# Mutational analysis of a minibinder against a phasin domain-containing protein

The binder covers a long, mostly helical surface on a phasin domain-containing protein from Alphaproteobacteria, where aromatic and aliphatic side chains are interspersed with serines and threonines. All structures and outcomes described here are predictions from modelling, and none has been checked by experiment.

Target sequence: MTTTTKKTTAAQDAAIKQVETMVAAGKQTLESAMKSGNDAATKGYEQALGLTKEHVAKQSDAFFKGYDTLTSYNKQNLDAITASGAIVTKGVEDISKTWFGFTQSSVEQATETMQALMGCKTLRDVVELQNGFAKTSFDQLIAESAKLSEMTIKVTNDAIEPIKARMNSGVELMMKPLAA

Starting binder sequence: WLVDFVKKIKEIQKSLVRTLLTSIGFDKAADILEGTLEKGFNIIIEAFEMPDKLASSIVEKLEHNN

Modelled complex:
Amino acid sequence: MTTTTKKTTAAQDAAIKQVETMVAAGKQTLESAMKSGNDAATKGYEQALGLTKEHVAKQSDAFFKGYDTLTSYNKQNLDAITASGAIVTKGVEDISKTWFGFTQSSVEQATETMQALMGCKTLRDVVELQNGFAKTSFDQLIAESAKLSEMTIKVTNDAIEPIKARMNSGVELMMKPLAA
Amino acid sequence: WLVDFVKKIKEIQKSLVRTLLTSIGFDKAADILEGTLEKGFNIIIEAFEMPDKLASSIVEKLEHNN
């Protein structure tokens, strides 16, 4: 039984601590990704876009295995879990498309800057061009990062809504939480 | 410094994606999206390093000639 100790109220204080923990965890994740190298990531990039639909099916299978004793439960609970998975799958696809577009724009911008740098004749020309590139790139990266964060938060909120609606209707589901 | 900033943003965005999706039980989706972000950030980092290197070479050449 998970403690019913007011995780909702403590969640506000824990959220602040969680942000600090997320920064530390992000550093560990970055170190692991650097060790993994590039080759699997390259193939995974194109496969991830194609495998999104298969992951919805696999997530449905994983929920069924976790519910072996609960498979006789209300099919409305299963429908809610399936709907949540579809929302996540669509969200991942949308975020990936947006991110790929930004990546292409960033490469194009860097290429244009390199071409302009080759035409520079003075140190002042180089400094001005570098400062312009840095400012534009910084502003665009901040804006894109905010957009990605907003999209991720929206996907998370949308995905949890079908499940929340079932929990409000089904009190017994709240008494025995799913494997989280 | 721009590359360093991009690396910091990469770390934050990967952590945000993992935490949010994992908190609602979609660990595999978190892995996929985190990997997608990582790949894009690495491409951007590599692309942004080229202007920096070229600018440094030009500056060194101009300062050497004085």

The binder has 66 residues and forms two helices joined by a loop. Its first helix follows the target from Phe133 to Thr156, and its loop residue Phe26 rests against target Ser84, Gly85 and Val88. Its second helix passes over target Trp99 and continues past Met114 to Leu123. Each trial mutates the best design so far, the incumbent, and is compared with it.

Trial 1. Leu16Tyr leaves predicted binding essentially unchanged and is not retained. Leu16, in the binder's first helix, lies against target Ser149. The tyrosine keeps that contact and also reaches target Ile153 as the binder shifts position. There appears to be room for an aromatic ring here, but the extra reach brings no clear benefit.

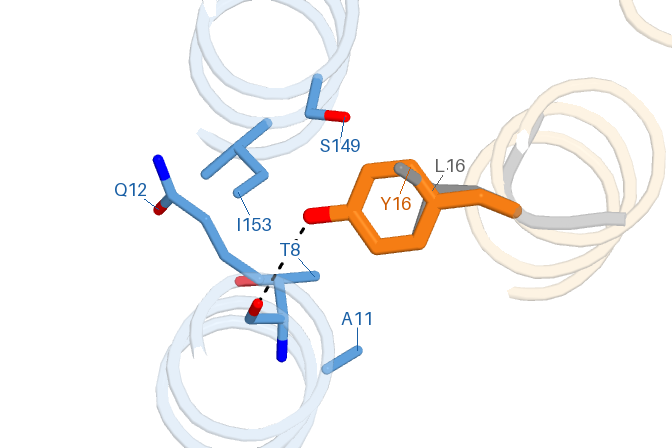
Leu16Tyr near target Ser149 and Ile153, with the old binder laid onto the new pose; the old side chain is gray, the new one orange and target residues blue. Dashes in these pictures mark polar contacts in a single prediction; the description keeps to bonds found in a majority of the models.

Trial 2. Gln13Arg, Lys14Asn and Ile44Val together greatly reduce predicted binding, and the starting design remains the incumbent. In that design, binder Gln13 hydrogen-bonds to target Ser149 and the backbone of Ser145, while binder Lys14 has no stable partner. Ile44, in the second helix, sits among target Trp99, Phe102, Thr103 and Ser106. The variant cannot be placed reliably on the target, so its contacts are unknown. Arginine may be too long to reproduce the glutamine's hydrogen bonds, and valine may underfill the isoleucine's site, but the trial does not separate these effects.

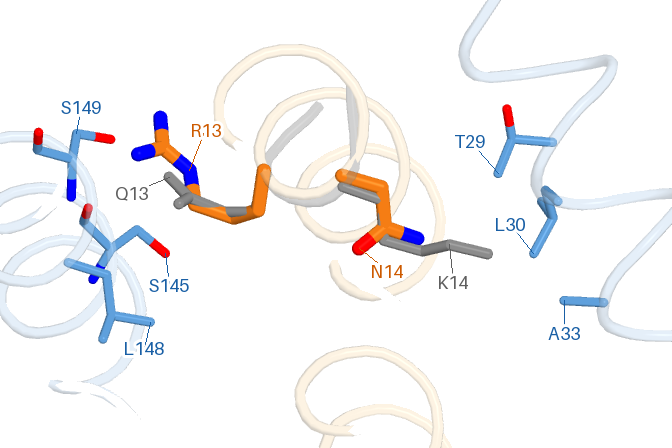
Gln13Arg and Lys14Asn near target Ser145, Leu148 and Ser149, with the variant laid onto the earlier pose.

Trial 3. The variant carrying Leu37Ser, Glu38Trp and Met50Phe is far inferior by the score and is discarded. In the incumbent's second helix, Leu37 leans on target Trp99 and makes a backbone hydrogen bond to it, Met50 touches target Met114, and Glu38 has no persistent contact. No dependable binding arrangement emerges for the variant. Serine would remove nonpolar cover from the target tryptophan, which is a plausible cost, although either new aromatic ring could also disturb the fit.

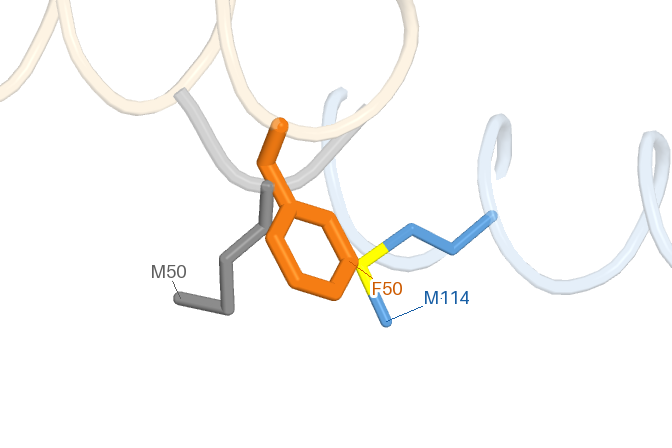
Met50Phe beside target Met114.

Trial 4. With Phe41Leu, Phe48Glu and Ile58Leu, predicted affinity is much lower, and none is kept. Before mutation, binder Phe41 contacts target Trp99, binder Phe48 lies against target Ser106, Phe133 and Ser137, and binder Ile58 meets target Leu117. The variant's position is too uncertain to assign new contacts. Phe48Glu is the most drastic change chemically, since it puts a charge where an aromatic ring was packed, but the two leucine substitutions may contribute.

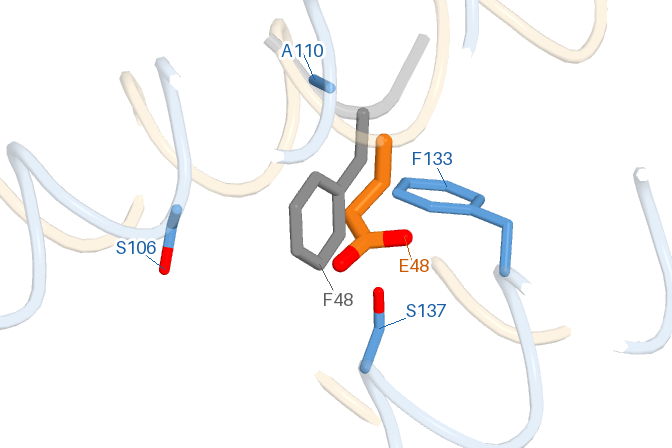
Phe48Glu among target Ser106, Ala110, Phe133 and Ser137, with the variant superposed on the earlier pose.

Trial 5. Pro51Tyr improves predicted binding, and the variant becomes the incumbent. The proline, within the second helix, contacts target Ala110, Thr113, Met114 and Phe133. Tyrosine gives up Ala110 but keeps the others and extends to target Leu117 and Gln130. The pose shifts, separating binder Val6 from target Leu141, binder Ala47 from target Val107, and binder Phe48 from target Ser106. The gain belongs to this single mutation. It may arise because the ring fills the site better, because removing proline regularizes the helix, or both.

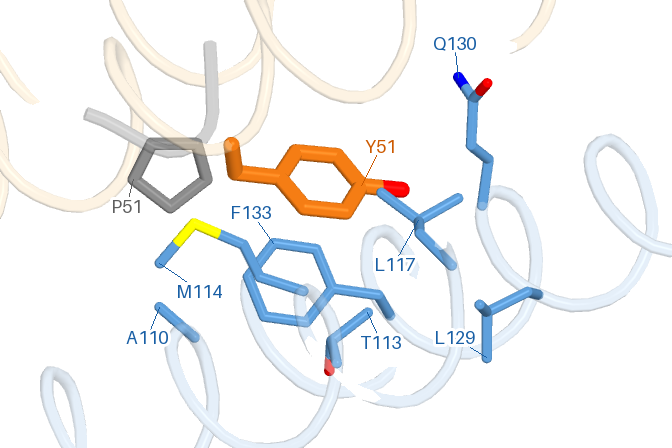
Pro51Tyr with target Thr113, Met114, Leu117, Gln130 and Phe133.

Trial 6. Ile9Leu and Glu63Asp make no appreciable difference to predicted affinity, so the incumbent stands. Binder Ile9 only grazes target Leu141 and Ser145, whereas leucine settles against both in a shifted pose. Near the binder's C terminus, shortening Glu63 to aspartate loosens its contact with target Leu123. The two effects may cancel, or both may be negligible.

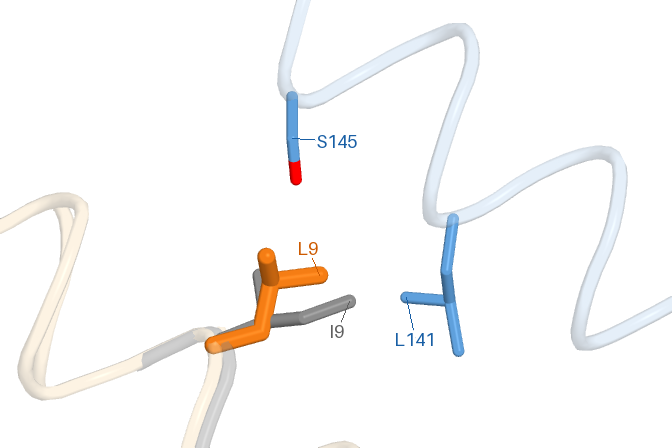
Ile9Leu beside target Leu141 and Ser145, with the old binder laid onto the new pose.

Trial 7. The combination of Phe5Tyr, Leu20Phe and Leu37Tyr is about level with the incumbent by the score and is not adopted. Binder Tyr5 keeps target Phe138 but loses Leu141 and Ile142. Binder Phe20 adds target Thr156 to the existing contacts with Thr152 and Ile153. Binder Tyr37 loses the backbone hydrogen bond to target Trp99, yet still lies against that ring and also reaches Ile95 and Leu148. As the pose moves, binder Val6 and Leu16 pick up target Leu141 and Thr152, respectively. The larger side chains seem to be accommodated without a net advantage.

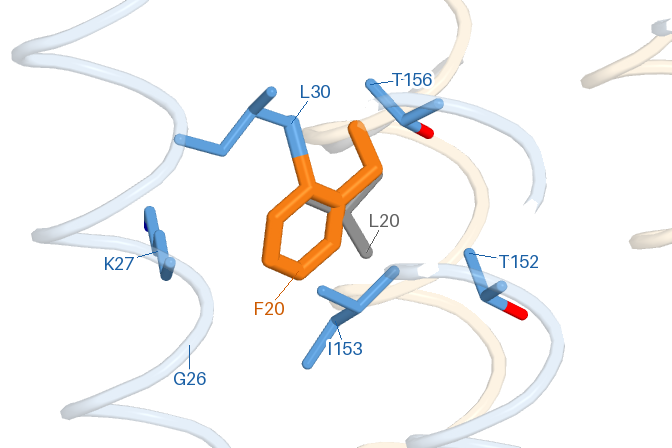
Leu20Phe near target Thr152, Ile153 and Thr156, with the old binder superposed on the new pose.

Trial 8. Lys28Glu leaves predicted binding about the same and is dropped. Neither side chain, early in the second helix, makes a lasting contact with the target, which may explain why reversing the charge matters so little. The pose does shift, bringing binder Leu2 against target Phe138.

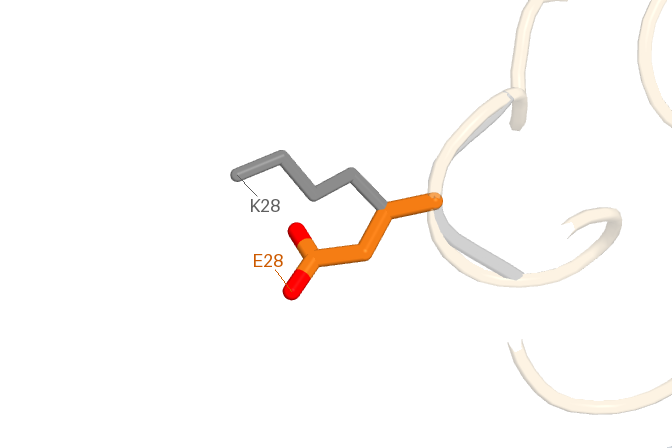
Lys28Glu, with the old binder laid onto the new pose and no target residue near enough to draw.

Trial 9. Lys8Gln, Lys28Ile and Leu37Glu are predicted to diminish binding sharply, and the incumbent is kept. Binder positions 8 and 28 have no stable target contacts before or after. In the shifted pose, binder Glu37 preserves the backbone hydrogen bond to target Trp99 but loses the leucine's packing against it. A need for nonpolar surface at position 37 would fit this result, the poor serine-containing variant and the tolerated tyrosine. This remains an inference, because each of those substitutions comes with other mutations.

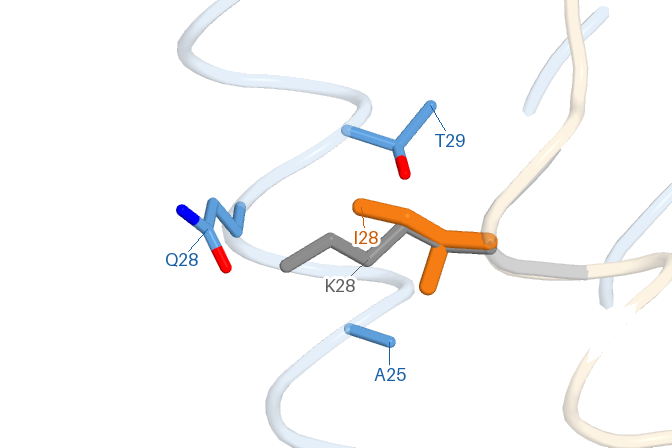
Lys28Ile near target Ala25, Gln28 and Thr29, with the old binder laid onto the new pose.

Trial 10. Leu16His, Thr36Ala and Lys39Ile give higher predicted affinity, and all are carried forward. Binder His16 stays against target Ser149. Binder Ala36 exchanges target Ser96 for target Phe63, keeping both the contact with Phe100 and the backbone hydrogen bond to Trp99. Binder Ile39 rests on target Phe100, whereas the lysine had no steady partner. The pose shifts, and binder Leu37 loses its own backbone hydrogen bond to target Trp99. A more hydrophobic face toward the target's aromatic residues is a reasonable explanation, though no mutation is tested alone.

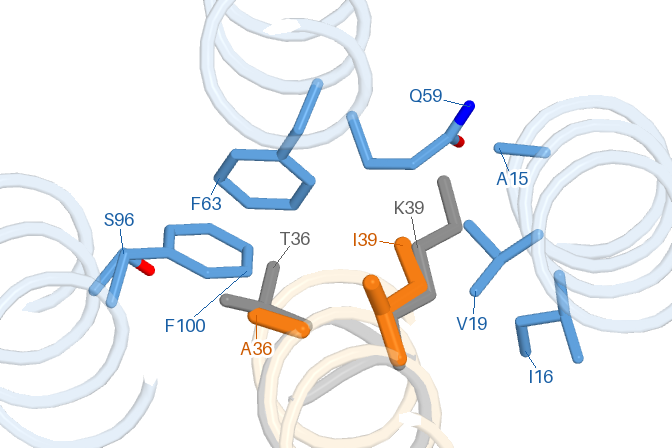
Thr36Ala and Lys39Ile near target Phe63, Ser96 and Phe100, with the old binder superposed on the new pose.

Trial 11. Phe26Ala is roughly neutral by the score, and the incumbent does not change. Removing the ring from the binder's loop gives up target Ser84 and Gly85 while retaining Val88. Elsewhere, binder Leu21 gains target Thr152, and binder Gln13 loses its hydrogen bond to the backbone of target Ser145. Despite its contacts, the ring appears dispensable.

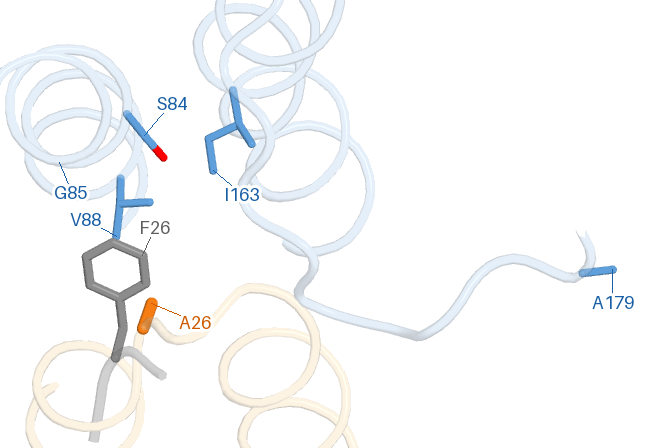
Phe26Ala beside target Ser84, Gly85 and Val88.

Trial 12. A variant with Ile9Leu, Phe26Ala and Ile32Lys is superior by the score and replaces the incumbent. Binder Leu9 engages target Leu141 and Ser145, where isoleucine only brushed Ser145, and binder Ala26 retains just a marginal contact with target Val88. Binder Lys32 keeps the isoleucine's contact with target Phe63, extends to target Gly66 and Leu70, and hydrogen-bonds to the backbone of that glycine. Binder Gln13 trades its bond to the backbone of target Ser145 for one to the side chain, and binder Ile43 gains target His55. The first two mutations appeared earlier in neutral variants, which hints at a role for the long, hydrogen-bonding lysine, but a combined effect cannot be excluded.

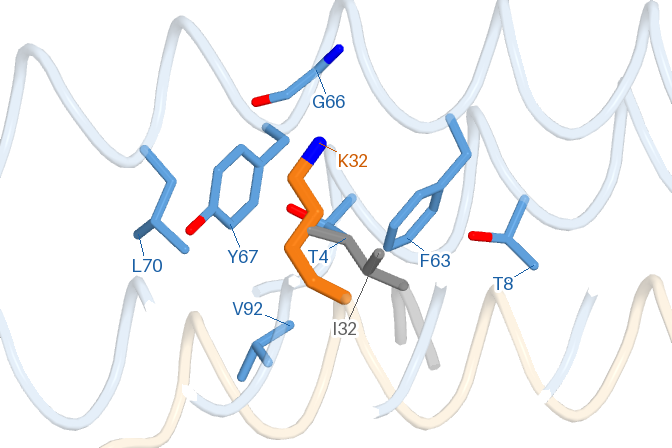
Ile32Lys with target Phe63, Gly66, Tyr67 and Leu70.

Trial 13. Trp1Asn and Ala55Leu are predicted to boost binding greatly, and both enter the incumbent. Binder Ala55 scarcely reaches target Leu117 and Gln130, whereas leucine fits against both, and nearby binder Tyr51 gains a hydrogen bond to target Gln130. At the N terminus, asparagine gives up the tryptophan's contact with target Ala134. Binder Lys32, Ala36 and Ile39 also lose packing against target Gly66, Phe63 and Gln59, respectively. Filling space beside the tyrosine is the most evident explanation, but removal of the terminal tryptophan may share the credit.

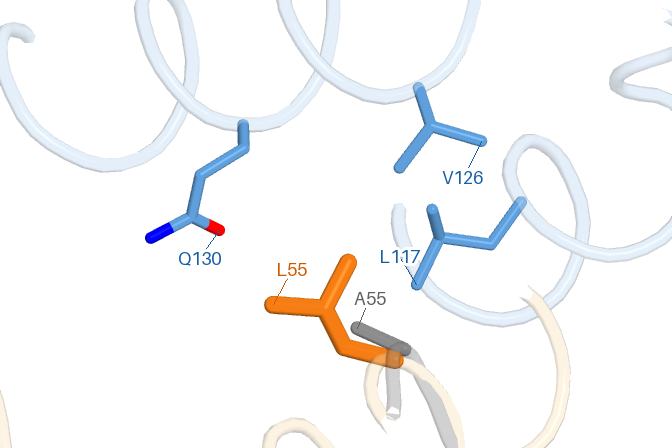
Ala55Leu beside target Leu117, Val126 and Gln130.

Trial 14. After Leu33Tyr, Ile58Val and Leu62Val, predicted binding is effectively unchanged, and the mutations are set aside. Binder Tyr33 keeps target Ile95, adds Val92 and Thr152, and hydrogen-bonds to the threonine. Binder Val58 holds target Leu117 but loses Met118, while binder Val62 preserves the contacts with target Lys121, Thr122 and Leu123. In the first helix, Leu20 loses target Ile153, Leu21 loses target Thr152, and the Gln13 hydrogen bond returns to the backbone of target Ser145. Gains around the tyrosine may be offset by the packing lost elsewhere.

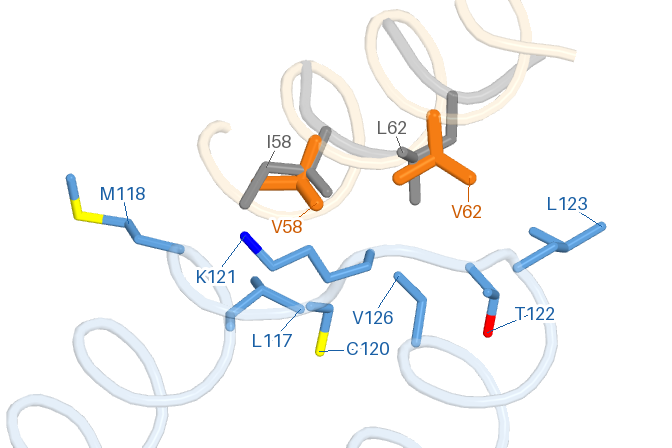
Leu62Val and Ile58Val near target Leu117, Met118, Lys121, Thr122 and Leu123.

Trial 15. Phe5Ile yields about the same predicted affinity and is not retained. Binder Phe5 spans target Phe138, Leu141 and Ile142, whereas isoleucine reaches only Phe138. Binder Val6 gains target Leu141, which may compensate. Binder Leu9 loses target Ser145, and binder Gln13 again switches to that serine's backbone. As in trial 7, a narrower footprint at position 5 carries no clear cost.

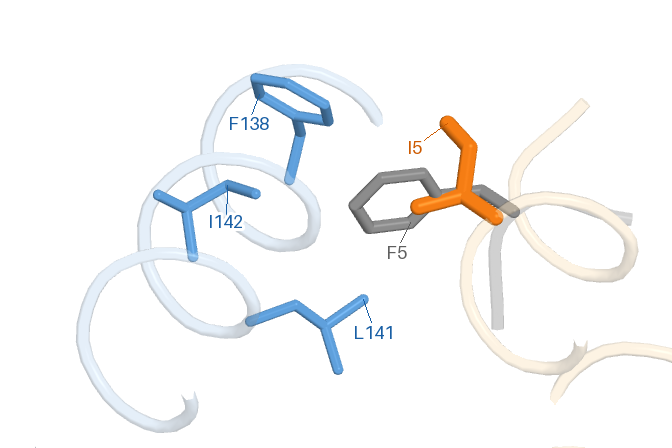
Phe5Ile beside target Phe138, Leu141 and Ile142.

The best design overall is the incumbent from trial 13, whose predicted binding is greatly improved over the start and whose interface is modelled with confidence. It carries Trp1Asn, Ile9Leu, Leu16His, Phe26Ala, Ile32Lys, Thr36Ala, Lys39Ile, Pro51Tyr and Ala55Leu.

Final binder sequence: NLVDFVKKLKEIQKSHVRTLLTSIGADKAADKLEGALEIGFNIIIEAFEMYDKLLSSIVEKLEHNN

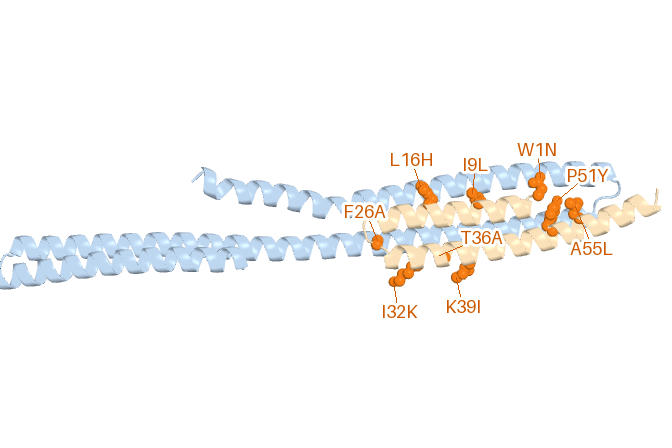
The final complex, with the target in pale blue, the binder in pale orange and side chains that differ from the start as orange spheres.

Against this target, the predictions favor a long hydrophobic binder face with a few well-placed hydrogen bonds. The clearest preference lies around target Met114, Leu117, Gln130 and Phe133, where tyrosine outperforms proline at binder position 51. Leucine at 55 also appears to suit this patch, although it is tested only in combination, and aliphatic residues at 54, 58 and 62 continue the interface toward target Leu123. Around target Trp99 and Phe100, the favored binder has a small residue at 36 and substantial nonpolar side chains at 37, 39, 41 and 44, followed by Phe48 against target Phe133. In the binder's first helix, nonpolar residues at 2, 5, 9, 20 and 24 flank Gln13 and His16, which both hydrogen-bond to target Ser149 in the final model. Binder Lys32 belongs to a favorable combination but is not among the firm contacts of that model.

The predictions argue against small polar or charged residues at binder position 37, a charge at 48, and replacing Gln13 with arginine while shortening Ile44, although each warning rests on variants with several mutations. Positions 5, 26 and 28 tolerate the single substitutions tried, and variants with added aromatic bulk at 20 or 33, or tyrosine at 16, gain local contacts without improving predicted binding.